The target is glutaredoxin-1 from a protostome, a small thiol redox protein, and our sequence may cover just one domain of it. The site is a mostly helical face, and the binder is a nanobody, numbered straight along its chain rather than by an antibody scheme.

Target: MNSKAFVDGLIKSNKVVVFSKSYCPYCHKAKAALETQNLKPGAMEWLEIENRPDCNEIQDYLQSITGGRSVPRVFINQKFFGGGDDTAAAAKNGKLAQLLKEAGAV

Starting nanobody: EVQLVESGGGLVQAGGSLRLSCAASGSPVSDYWVGWYRQAPGKQRVVVASIFDDDLILYSNSVKGRFTISRDNAKNTVYLQMNSLKPEDTAVYYCWLLSLSGTQYWGQGTQVTVSS

The two are predicted to dock like this:
Amino acid sequence: MNSKAFVDGLIKSNKVVVFSKSYCPYCHKAKAALETQNLKPGAMEWLEIENRPDCNEIQDYLQSITGGRSVPRVFINQKFFGGGDDTAAAAKNGKLAQLLKEAGAV
Amino acid sequence: EVQLVESGGGLVQAGGSLRLSCAASGSPVSDYWVGWYRQAPGKQRVVVASIFDDDLILYSNSVKGRFTISRDNAKNTVYLQMNSLKPEDTAVYYCWLLSLSGTQYWGQGTQVTVSS
Repeated sequence: MNSKAFVDGLIKSNKVVVFSKSYCPYCHKAKAALETQNLKPGAMEWLEIENRPDCNEIQDYLQSITGGRSVPRVFINQKFFGGGDDTAAAAKNGKLAQLLKEAGAV
Repeated sequence: EVQLVESGGGLVQAGGSLRLSCAASGSPVSDYWVGWYRQAPGKQRVVVASIFDDDLILYSNSVKGRFTISRDNAKNTVYLQMNSLKPEDTAVYYCWLLSLSGTQYWGQGTQVTVSS
């Protein structure tokens, strides 16, 4: 019911936010990619949503603001960045490092 | 049941090299995303290197240019070549496999100690 406020609040308050499910391999791919970047302590909020009673509502809201309901949904500096493949590609080509520096996350 | 056994760790002087091996049994490594993690004393386990789909290879910023991950599917083995070793590379190194269903497998770890 308050999934909009919850999701928007996390995105607004954190330099990096990832909405994830613990069994999803693409979430592990995103996590590995982000961990290559030596994030500052506390820079990333990592939320596993699969056991939350509001999981479906969170995913519906994420779909409305990102165009996709799948996980991971990675937000950097209050903006949707991408999913697991986007994050891994950006780690390889240096874009992820640039965005994280601009966000103050490294 | 997938089992992973790391080897190749040890004591080495700064500037030296080591090659870590991860022998897998129970399933082909080619079916998995693979990687190496490390855990230094008092710190969390963090990724060092990984191989994802179609040769997408990622390295942590701290090891780029010095470490190389590879795999040999015929030997069912994942490697980490570590060159130009520094004391800050001292850690237990863990082999990691991830299935596309989300199951993770970890080895027991192998100690690498780099003295100055």

Every structure here is computed, and every effect on binding is a prediction rather than a measurement.

At the start, the binder's CDR1 residue W33 lies against target P25, Y26 and K29. In CDR2, F52 also meets K29, D53 forms a salt bridge with it, L56 rests on target K92, and L58 nestles among target A33, A88, A91 and K92. In CDR3, L98 covers target P25 and H28, and Q104 leans on H28. From the framework, V47 contacts target A32, E35 and T36, while N61 hydrogen-bonds to T36, backbone to backbone.

We begin with F52E/L58N/S99W, and the modelled interface deteriorates sharply. The mutant cannot be placed reliably, so we have only the old contacts to go on. Polar groups replace the ring against target K29 and the leucine among the alanines, while CDR3 gains bulk near target P25. Any of these could be responsible.

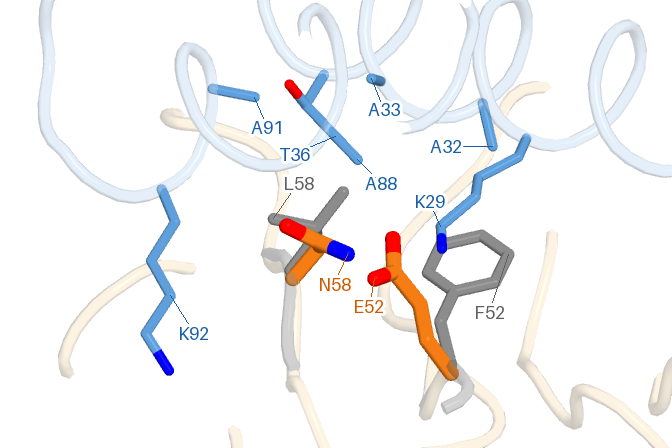
L58N and F52E on the earlier pose, near target K29, A33, A88 and K92, with old side chains gray, new ones orange and target residues blue. Each close-up shows one of several predicted models, with close polar atoms joined by dashes; the text goes by what most predictions agree on, which may be fewer bonds.

Y59S/S101P also brings a steep deterioration, with no dependable pose. Y59 in CDR2 only grazed target T36, and S101 in CDR3 grazed Y23 and P25, so contacts explain little. Perhaps the loops change shape.

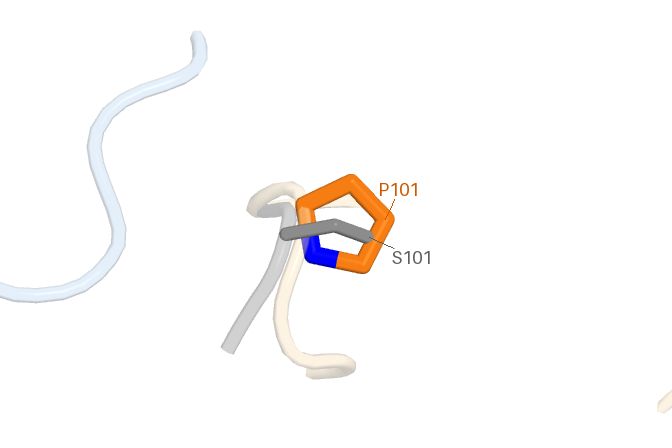
S101P on the earlier pose, with no target residue close enough to draw.

With D55M/L58Q, the modelled interface is much worse and its placement uncertain. D55 in CDR2 only skimmed target K92. Glutamine at 58 would bring an amide into a nonpolar patch, a plausible cost, though the changes are not separated.

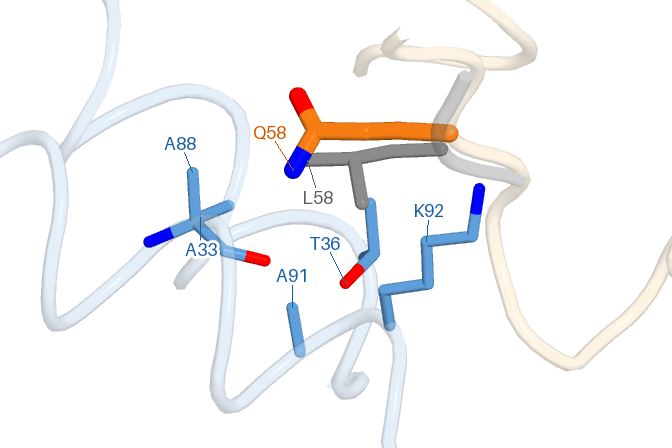
L58Q on the earlier pose, beside target A33, T36, A88, A91 and K92.

W33F, on its own, makes the modelled interface deteriorate severely. No convincing pose remains. Phenylalanine is still aromatic, but its smaller ring probably cannot span target P25, Y26 and K29 as tryptophan does.

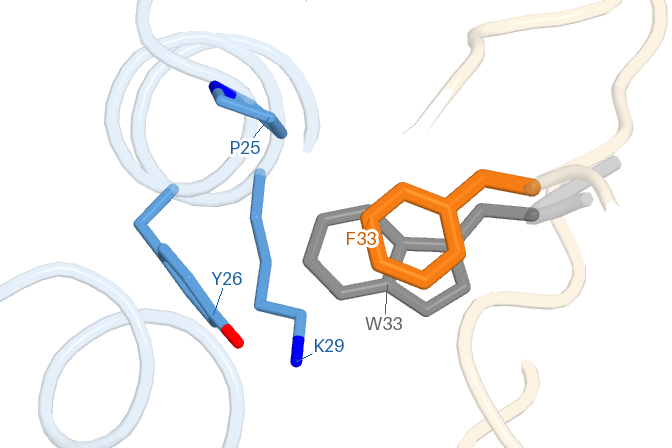
W33F with target P25, Y26 and K29.

L56V/I57T/L98M leaves the modelled interface about level, and we keep the starting design. V56 gives up target K92 and just brushes A88, T57 skims K92 as isoleucine did, and M98 still covers P25 and H28. Binder Y37 and W96 pick up contact with H28 while Q104 loses it, so gains and losses may cancel.

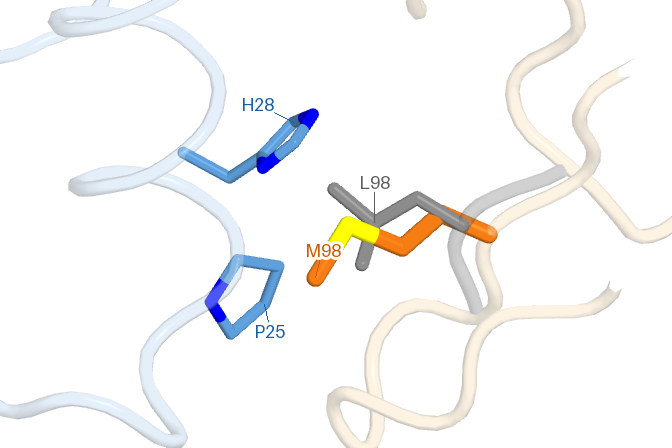
L98M with target P25 and H28.

For F52Y/L58M/S101D, the modelled interface deteriorates badly, leaving no trustworthy pose. The mutant adds a hydroxyl to the ring beside target K29, puts a longer, unbranched chain among the alanines, and brings a charge near Y23 and P25. We cannot apportion the loss.

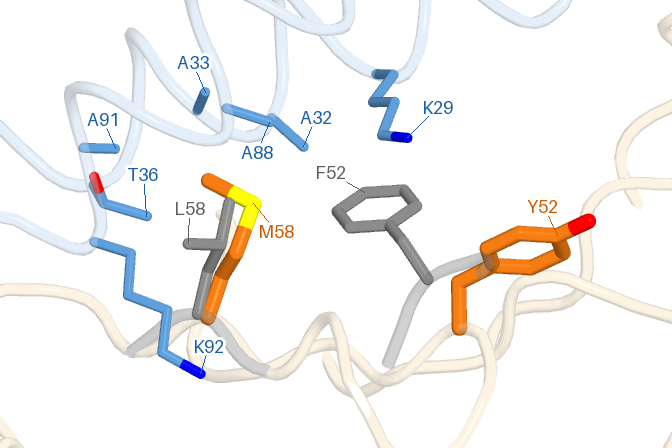
L58M and F52Y on the earlier pose, near target K29, A33, A88 and K92.

Next comes D53E, and the modelled interface improves. The contacts look the same: a salt bridge to target K29, with the like charge of target D85 nearby. The extra methylene may let the carboxylate settle more comfortably between them. This becomes the best design so far, and we build on it.

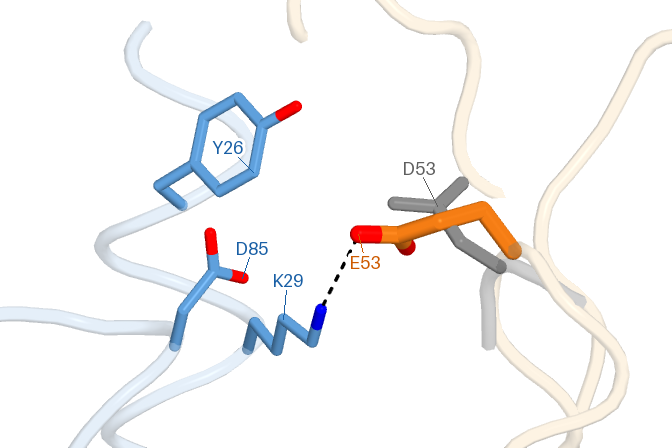
D53E with target Y26, K29 and D85.

W33V/L58M causes a large deterioration, and the predicted pose becomes unreliable. Valine offers target P25, Y26 and K29 even less surface than phenylalanine did. That fits a need for tryptophan, though methionine in the alanine patch may contribute.

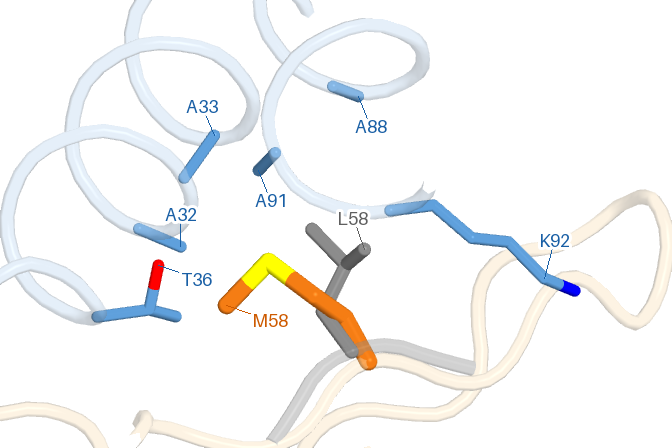
L58M on the earlier pose, among target A33, A88, A91 and K92.

When CDR3 takes L98Q/S101F/G102S, the modelled interface deteriorates heavily, with no settled placement. Glutamine makes the cover over target P25 and H28 polar, where methionine kept it greasy. S101 and G102 made only glancing contacts around target Y23, but replacing them could reshape the loop.

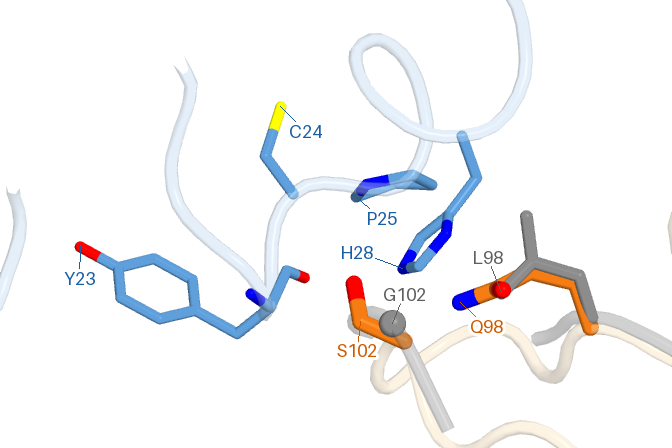
L98Q and G102S on the earlier pose, near target Y23, C24, P25 and H28.

F52Y/L58R/Y59N likewise leaves a far poorer modelled interface and no clear pose. Arginine would put a long, positive side chain among the alanines and next to target K92. The rings by target K29 and T36 change too, so that is only one suspect.

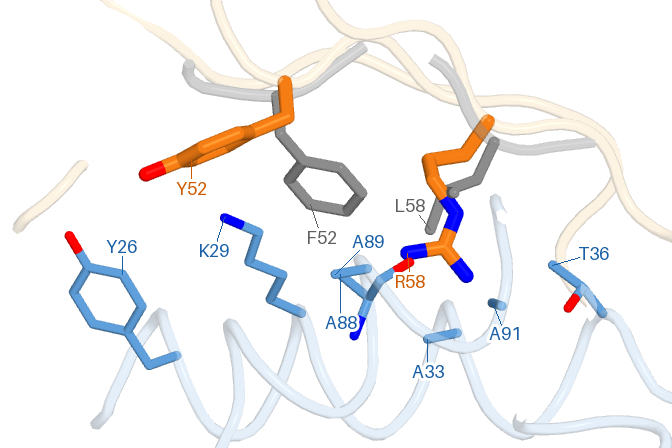
L58R and F52Y on the earlier pose, near target K29, A33, A88 and A91.

With F52S alone, the modelled interface deteriorates drastically and the binder has no reliable position. Lysine has a hydrocarbon stem beneath its charge, and F52 lay against target K29. Serine is probably too small and polar to provide that cover.

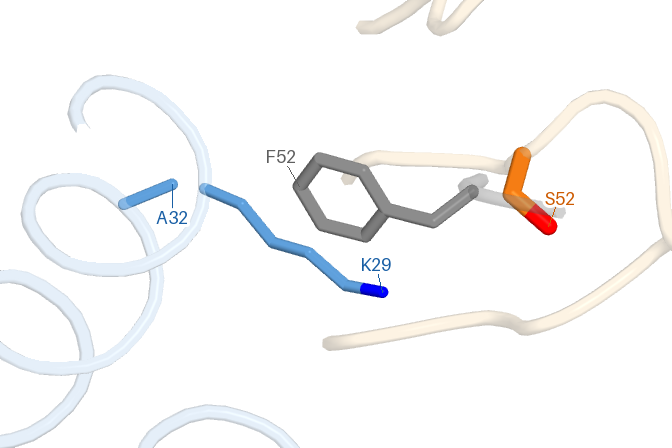
F52S on the earlier pose, with target K29 and A32.

Under Y59F/W96H/S99A, the modelled interface improves. F59 and A99 still only brush target T36 and P25 respectively, and position 96 in CDR3 loses its faint contact with H28. The gains appear elsewhere: binder L100 settles against P25, and Q104 hydrogen-bonds to H28. CDR3 may be sitting better, though no single change can take the credit. All three join E53 in the best design so far.

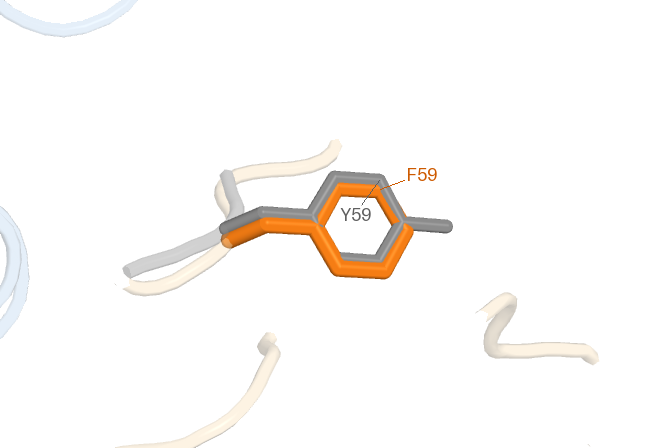
Y59F, with no target residue close enough to draw.

L56M/L98P produces a major deterioration, and the modelled pose is no longer secure. L56 rested on target K92, and L98 on P25 and H28. Proline shortens that reach and constrains the CDR3 backbone, making it a likely, but unproven, cause.

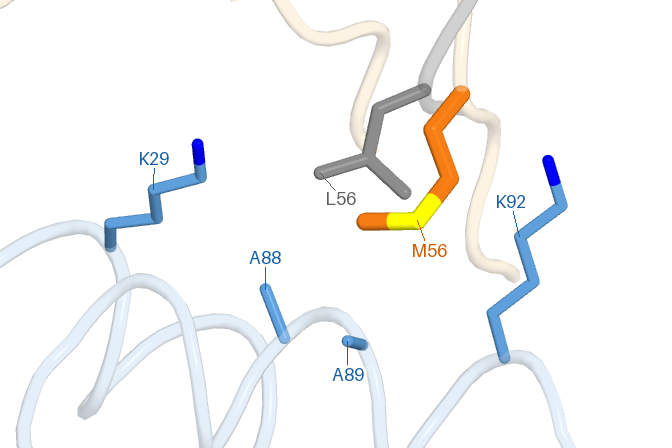
L56M with target K29, A88, A89 and K92.

With F52Y/G102H, the modelled interface again deteriorates greatly, and no firm pose emerges. Tyrosine may fit poorly against target K29, but it has never been tried alone. Histidine also replaces a flexible glycine that skimmed target Y23 and P25.

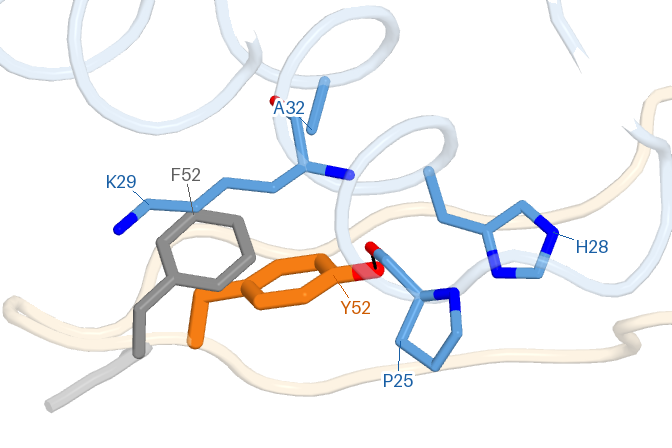
F52Y with target P25, H28, K29 and A32.

L56F/Q104H improves the modelled interface. F56 keeps target K92 and extends to A88. H104 trades a hydrogen bond to target H28 for close packing, while binder Y37 now hydrogen-bonds to H28 and H96 rests against it. Broader coverage at either spot could explain the gain. We carry both changes into the best design so far.

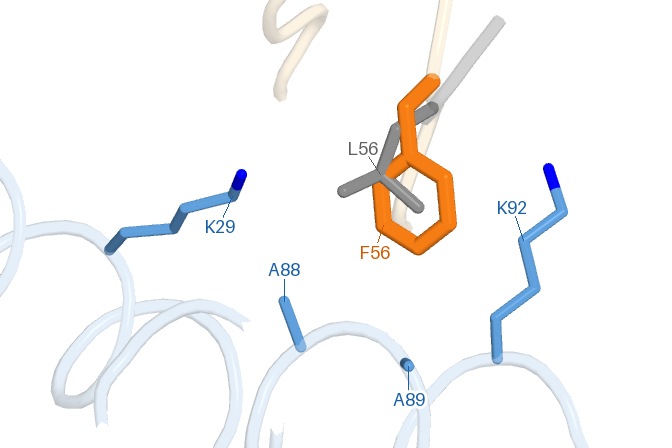
L56F with target K29, A88, A89 and K92.

F52M/G102T makes the modelled interface deteriorate steeply, leaving its placement in doubt. Methionine is nonpolar but offers target K29 no flat ring, and threonine may restrict CDR3 near target Y23 and P25. Either could matter.

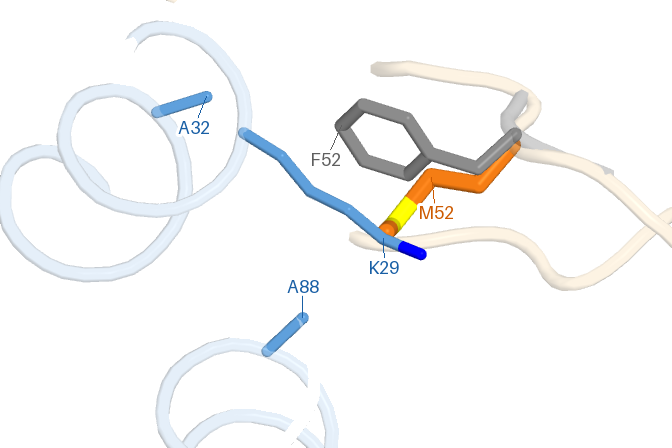
F52M on the earlier pose, with target K29, A32 and A88.

The best design overall therefore carries D53E/L56F/Y59F/W96H/S99A/Q104H. Its modelled interface is confidently placed and far better than the starting one.

Final nanobody: EVQLVESGGGLVQAGGSLRLSCAASGSPVSDYWVGWYRQAPGKQRVVVASIFEDDFILFSNSVKGRFTISRDNAKNTVYLQMNSLKPEDTAVYYCHLLALSGTHYWGQGTQVTVSS

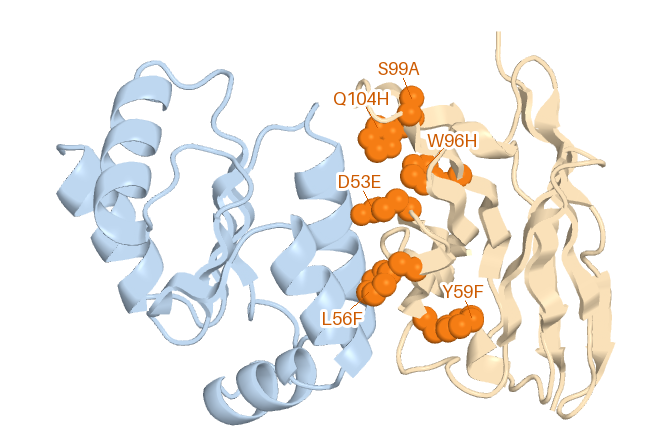
The final complex, with the target pale blue, the binder pale orange and changed side chains as orange spheres.

So what does this target want? Around its K29, the predictions favor large aromatics and an acid: the binder's W33 and F52, with glutamate preferred to aspartate at 53. At the alanine patch they favor L58, although its replacements always came with other changes. F56 extends that nonpolar cover over target A88 and K92. Binder V47 keeps its contact around target T36, and the backbones of N61 and I57 hydrogen-bond to T36 and K92 respectively.

Over target P25 and H28, the predictions favor nonpolar side chains at binder positions 98 and 100. The best design also surrounds H28 with its H96 and H104 rings and a hydrogen bond from Y37.

They argue most directly against shrinking W33 or putting serine at 52. More tentatively, avoid other replacements of F52 or L58, glutamine or proline at 98, and changes to S101 or G102, all of which appear only in mutants whose modelled interfaces deteriorate sharply.